Client: The target is a bacterial metallopeptidase family protein: MKISKEKFEKIVERELLSLPKEIRDRLENIEFFVEENPESPNILGFYHGIPYPCRKNPGYTLVMPDKIILFKSTIERDCRTERELEEKIRKVLLHEIGHYLGLSERELRKLSL

My starting design is a nanobody: QLQLVESGGGLVQPGGSLRLSCEASGFTFESSTMAWYRQAPGKQRELVAFITRRGSPDYADSVKGRFTISRDNAKNTVYLQMNSLRPEDTAIYYCAKLKLRGGFFAGIYWGKGTPVTVSS

How does it sit on the target?

Consultant: Every structure and binding effect I describe is computed rather than measured. Numbering runs sequentially along each chain, without an antibody scheme.

The binder covers a target helix. Its Phe50 lies against target Lys10, Arg14 and Leu17, its Thr33 hydrogen-bonds to Glu13, and its Asp58 forms a salt bridge with Arg14. The CDR3 loop pairs with the backbone of a target strand at Ile30 and Phe32, while binder Phe105 rests against Leu27 and those same strand residues.

Client: Does the A106G variant, in CDR3, bind more tightly than the starting design?

Consultant: Yes, it is predicted to bind more tightly. Binder Ala106 has no stable contact, and glycine only grazes target Leu27 and Glu28. Nearby, though, binder Gly107 gains a backbone hydrogen bond with Leu27, and binder Arg101 meets target Phe33. Glycine probably lets the loop bend in a way alanine resists. This becomes the working design.

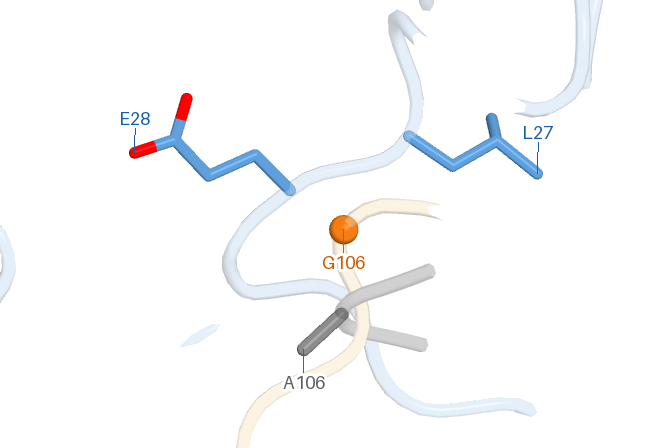
A106G beside target Leu27 and Glu28, with the old side chain gray, the new one orange and target residues blue. The close-ups each come from a single predicted structure, whose polar contacts are dashed; the text follows the consensus of the predictions, so the two can differ.

Client: Does the binder do better with L100M, in the same loop?

Consultant: No, predicted binding is worse. Binder Leu100 touches target Glu13 and Phe32 and pairs with the Phe32 backbone, whereas methionine lies against Leu16. Binder Gly103 and Phe104 pick up contacts, but those just gained by Arg101 and Gly107 disappear. The longer, unbranched side chain seems to reseat the loop, so leucine stays.

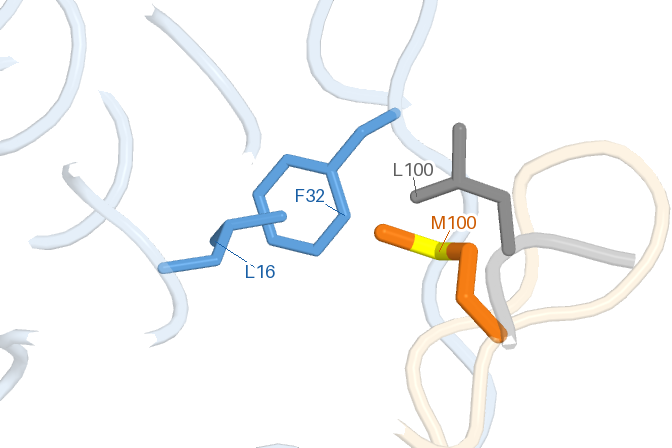
L100M with target Leu16 and Phe32.

Client: Can you tell me whether G106N damages the interface?

Consultant: No, binding likely holds. Where glycine only brushes the target, asparagine hydrogen-bonds to the backbone of target Asn29, and binder Phe104 reaches Pro65. Asparagine shares some of glycine's tolerance for unusual backbone angles, which may be why both suit this position. With no clear gain, the working design keeps Gly106.

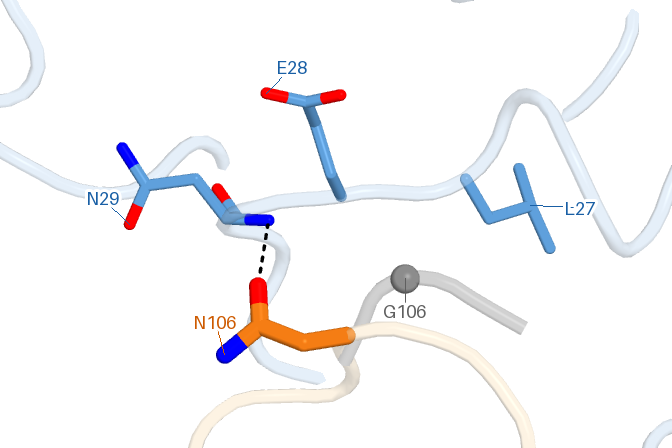
G106N with target Leu27, Glu28 and Asn29.

Client: Is the R53K variant, in CDR2, worth pursuing?

Consultant: No, it is expected to bind worse. Binder Arg53 has a glancing contact with target Glu9, and lysine makes no lasting contact despite keeping the charge. Arginine's longer reach may matter, but so faint a contact explains little.

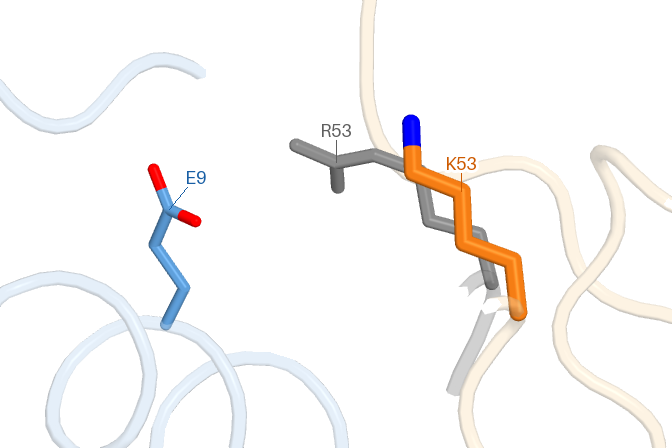
R53K with target Glu9.

Client: Are F50L in CDR2 and F104W in CDR3 tolerated together without loss of affinity?

Consultant: No, predicted affinity falls sharply, and the binder cannot be placed reliably. In the working design, Phe50 covers target Lys10, Arg14 and Leu17, while Phe104 has no settled partner. Leucine may be too small to replace that ring, but the tryptophan could also be responsible.

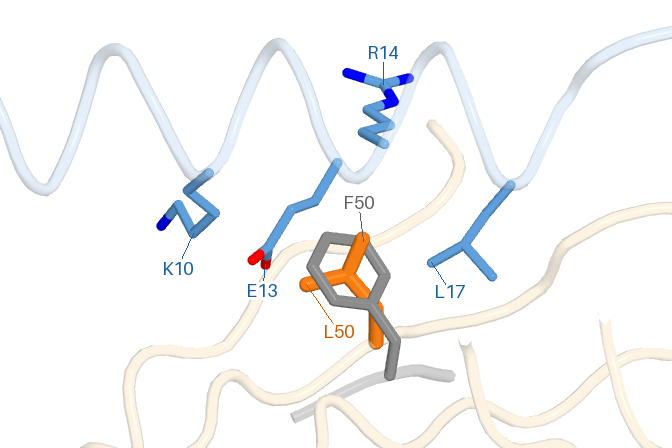
F50L with target Lys10, Glu13, Arg14 and Leu17.

Client: Does a variant with L98H and G102P, both in CDR3, bind more tightly than the working design?

Consultant: No, it is modelled as binding far less tightly. Binder Leu98 touches target Glu13 and Leu17, and histidine keeps only Leu17. Proline loses the hydrogen bond from the Gly102 backbone to target Glu31. Binder Ser56, Arg101 and Gly107 also lose contacts, though Phe50 and Gly103 gain some. A polar ring beside Leu17 or a stiffened loop could each be costly.

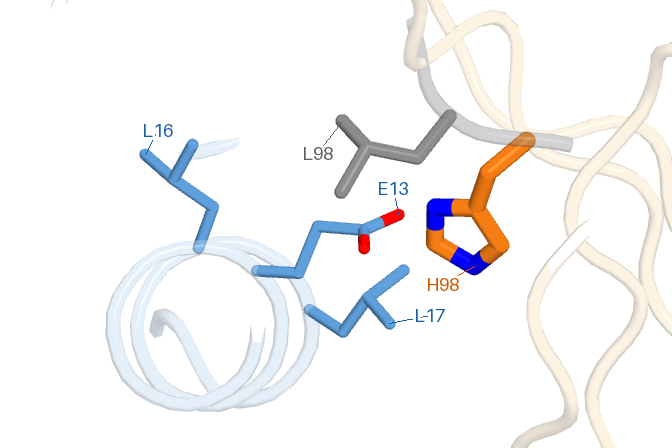
L98H with target Glu13, Leu16 and Leu17.

Client: Is binding better with G107D?

Consultant: No, it is computed to be worse. The backbone bond from binder Gly107 to target Leu27 goes, and aspartate finds no steady partner. Binder Leu98 and Arg101 lose contacts too, while Phe50 and Phe104 gain some on the helix. A negative charge probably fits poorly near the nonpolar Leu27.

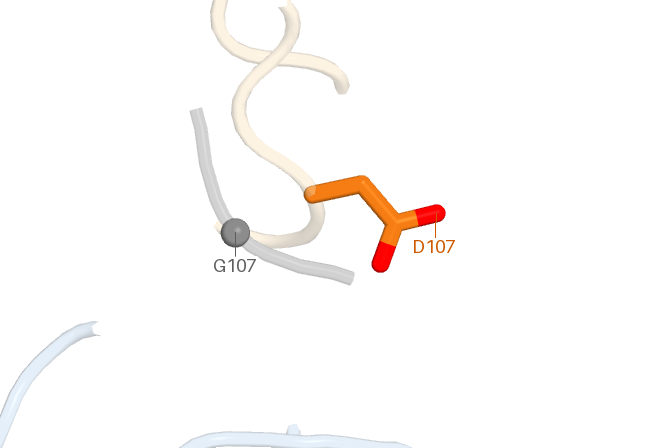
G107D, with no target residue near enough to be drawn.

Client: Would R53N together with G102N harm the interface?

Consultant: Yes, binding likely suffers. Binder Asn53 loses arginine's light touch on target Glu9, and Asn102 trades the backbone bond to Glu31 for a marginal contact with Phe33. Binder Thr33, Arg101 and Gly107 lose contacts as well. This pair alone cannot tell us which mutation is responsible.

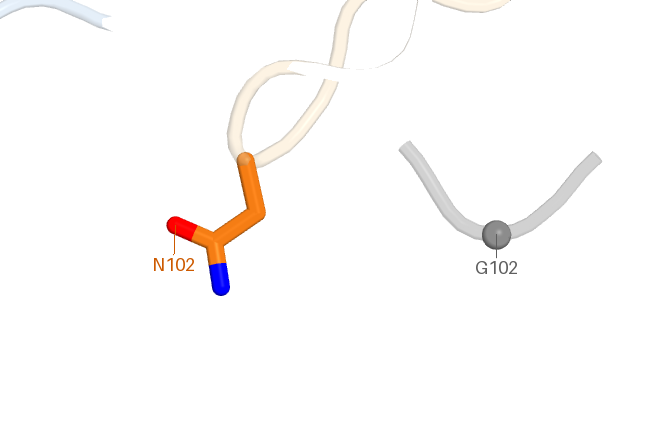
G102N in the variant that also carries R53N, with no target residue near enough to be drawn.

Client: Is G102N worth pursuing by itself?

Consultant: No, it too is predicted to bind worse than the working design. The bond to target Glu31 again disappears, as do the contacts of binder Arg101 with Phe33 and Gly107 with Leu27. New strand contacts from binder Gly103 and Phe104 apparently do not compensate. This mutation is enough to hurt, suggesting that the loop needs glycine's small size or flexibility here.

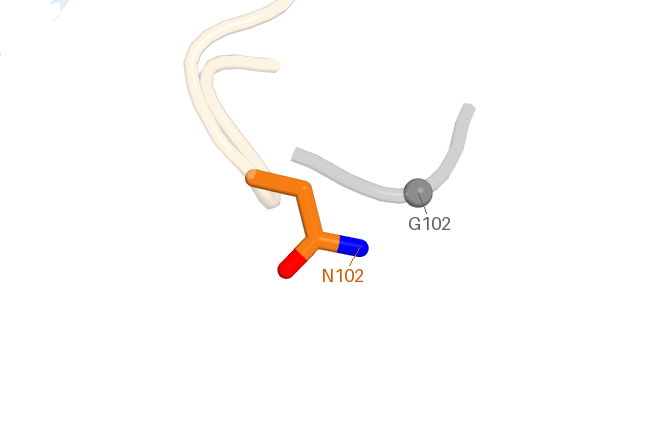
G102N alone, with no target residue near enough to be drawn.

Client: Is F50E tolerated without loss of affinity?

Consultant: No, the predicted loss is large, and no dependable binding arrangement emerges. Glutamate might seem a match for target Lys10 and Arg14, but binder Phe50 probably uses their hydrocarbon stems, together with Leu17, as a nonpolar surface. A small charged group would cover that poorly and be costly to bury.

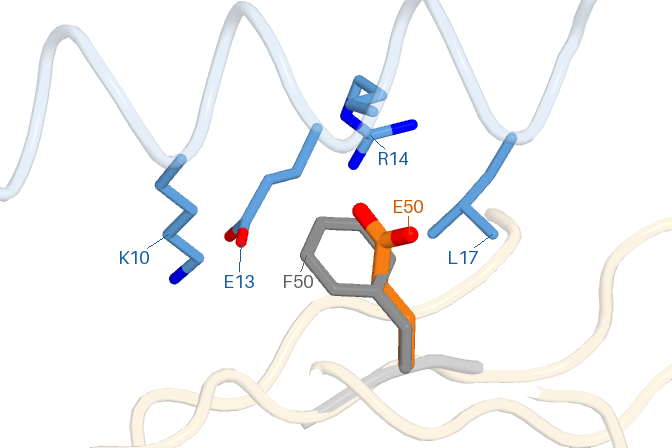
F50E overlaid on the working design's pose, with target Lys10, Glu13, Arg14 and Leu17.

Client: Does combining D58R in CDR2 with F105Y in CDR3 give tighter binding?

Consultant: No, predicted binding is far weaker, and the new contacts are too uncertain to describe. Binder Asp58 touches target Lys10 and pairs with Arg14, so arginine would face like charges. Binder Phe105 sits against target Leu27, Ile30 and Phe32, where tyrosine would bring a hydroxyl into oily surroundings. Either could explain the loss.

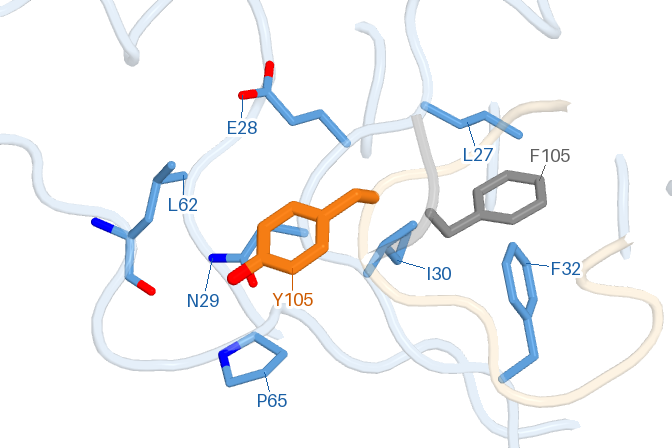
F105Y overlaid on the working design's pose, with target residues including Leu27, Ile30 and Phe32.

Client: Does the nanobody bind better with T33K, in CDR1?

Consultant: No, it is expected to bind much worse, with no trustworthy placement on the target. Binder Thr33 fits against target Glu13 and hydrogen-bonds to it. Lysine offers a complementary charge, but is probably too long for a spot where the proteins sit so close.

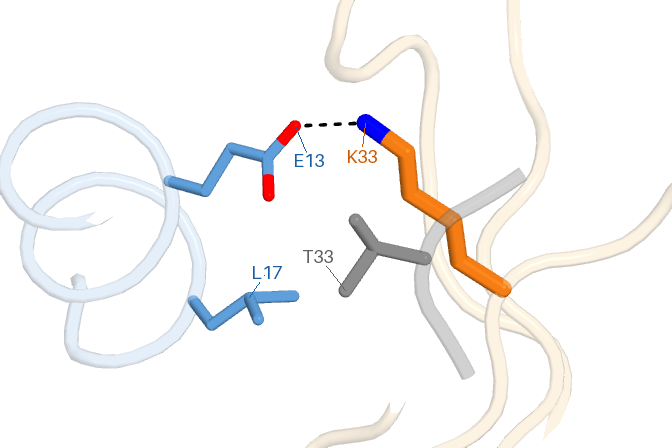
T33K with target Glu13 and Leu17.

Client: Can you say whether T52K in CDR2, combined with F105H, damages the interface?

Consultant: Yes, binding likely suffers badly, and the modelled position is again unreliable. Binder Thr52 lies against target Lys10, which could repel another lysine. Histidine is smaller and more polar than binder Phe105, so it may suit target Leu27, Ile30 and Phe32 less well. I cannot separate the two effects.

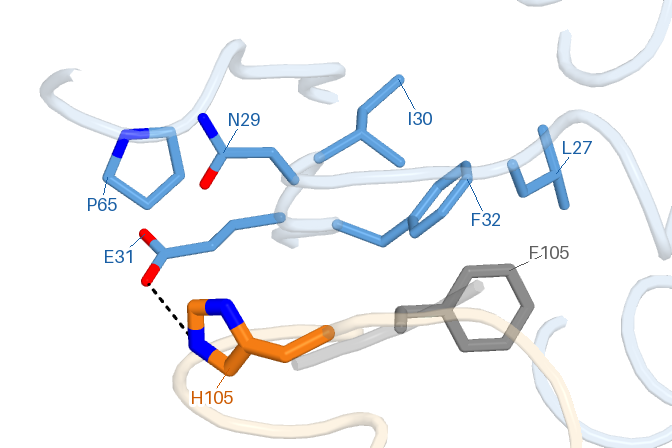
F105H with target residues including Leu27, Ile30 and Phe32.

Client: Is the G103N variant, in CDR3, worth pursuing for binding?

Consultant: No, computed binding is worse. Binder Gly103 skims target Glu31, and asparagine adds only a faint contact with Pro65, while binder Arg101 loses Phe33. A side chain here may disturb the loop, though the contacts offer little evidence.

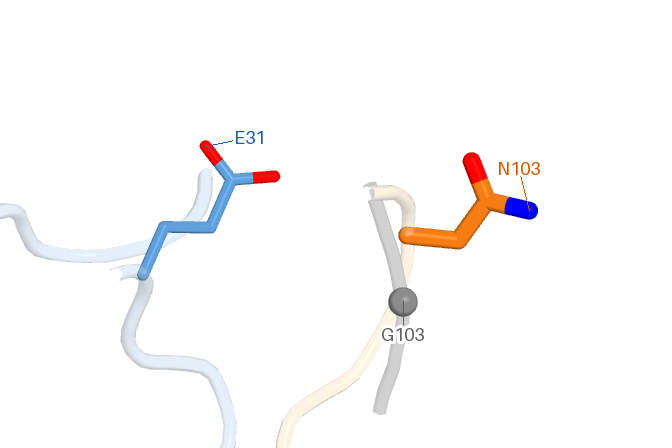
G103N with target Glu31.

Client: Is F104R, next along the loop, tolerated without loss of affinity?

Consultant: Yes, and predicted affinity even improves. Binder Phe104 has no consistent contact, whereas arginine hydrogen-bonds to target Asn29 and lies along Glu31. A long, positive side chain plausibly suits this polar, acidic spot.

The binder also shifts. Its Leu100 and Phe105 reach target Leu16, and its Gly103 pairs with the Phe32 backbone. It gives up the contacts of Leu100 with Glu13, Arg101 with Phe33 and Gly107 with Leu27, so those appear dispensable. The working design now carries A106G and F104R.

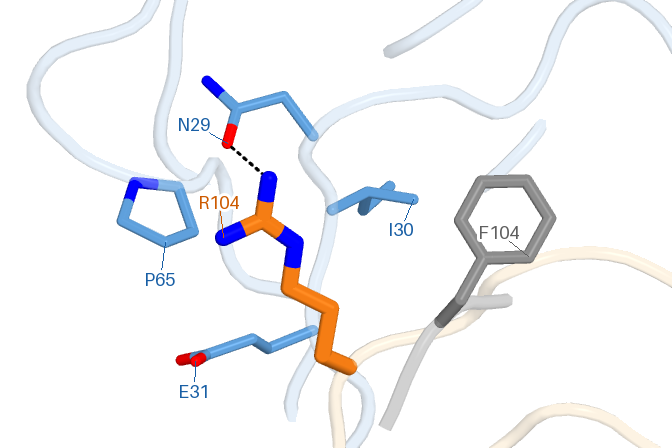
F104R with target Asn29, Ile30, Glu31 and Pro65.

Client: Does a variant with F105G and G107L bind more tightly than that working design?

Consultant: Yes, the prediction is tighter binding. Beforehand, binder Phe105 touches target Leu16, Arg24, Leu27 and Phe32 and pairs with the Ile30 backbone, while Gly107 has no steady contact. Afterward, Leu107 covers Leu16, Leu27 and Phe32 and bonds to the Leu27 backbone, and Gly105 pairs with the Asn29 backbone.

The binder shifts again. Its Leu100 leaves Leu16 to rest against and pair with Phe32, its Arg101 meets Glu31, and its Gly103 and Arg104 lose their hydrogen bonds. Leucine seems to take over the ring's nonpolar role while glycine frees the backbone, but neither can be credited alone. Both join the working design.

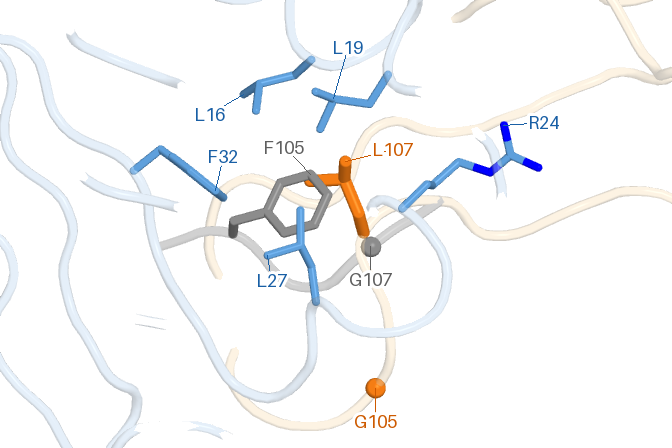
F105G and G107L with target Leu16, Leu19, Arg24, Leu27 and Phe32.

Client: Does this version bind better with L100M?

Consultant: No, predicted binding is about the same. Methionine keeps leucine's contacts with target Glu13 and Phe32, including the backbone bond, and adds Leu16. Keeping that bond may be why a mutation that hurts the earlier loop is tolerated in this one. Leu100 stays.

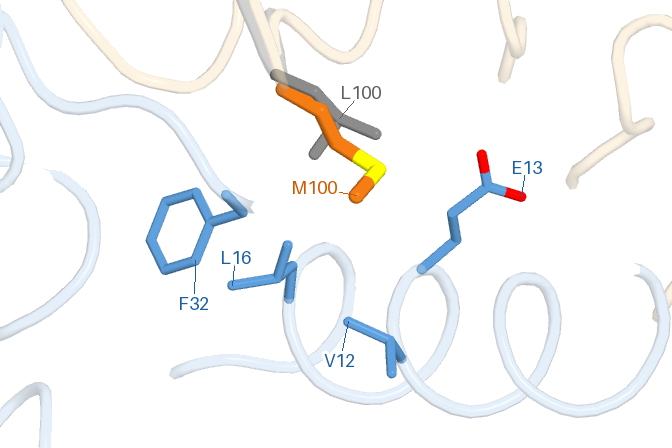
L100M with target Val12, Glu13, Leu16 and Phe32.

Client: Which design is best overall?

Consultant: The one carrying F104R, F105G, A106G and G107L. It is predicted to bind far better than the start, and its interface is modelled with confidence.

Its sequence is: QLQLVESGGGLVQPGGSLRLSCEASGFTFESSTMAWYRQAPGKQRELVAFITRRGSPDYADSVKGRFTISRDNAKNTVYLQMNSLRPEDTAIYYCAKLKLRGGRGGLIYWGKGTPVTVSS

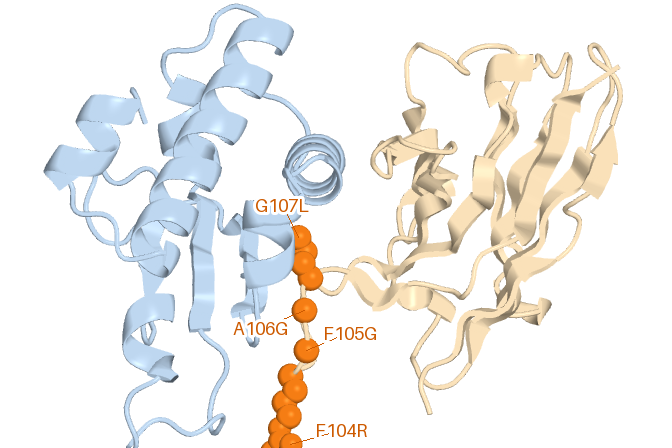
The final complex, with the target pale blue, the binder pale orange and the side chains that differ from the start as orange spheres.

Client: So what does this target want from a binder?

Consultant: Along the helix, the predictions favor keeping the starting residues. Aromatic binder Phe50, with Tyr37, Leu47 and Leu98, surrounds target Leu17. Short polar side chains meet the helix's charges: binder Thr33 at Glu13, Thr52 and Ser56 at Lys10, and acidic Asp58 at Arg14. Single mutations support Thr33 and Phe50, while the rest depend on paired mutations or contacts alone.

Along the strand, they favor backbone pairing and a nonpolar side chain on target Leu16, Leu27 and Phe32, best supplied here by binder Leu107 together with Gly105. They also favor glycine at binder positions 102 and 103, glycine or asparagine at 106, and leucine at 100, where methionine serves in the final loop. Arginine is preferred at 53 and at 104, which ends up against target Leu62.

They argue against putting a charge on the nonpolar patches, or choosing a residue just because an opposite charge is nearby. Since CDR3 readily changes partners, a preference at any of its positions needs rechecking once its neighbors change.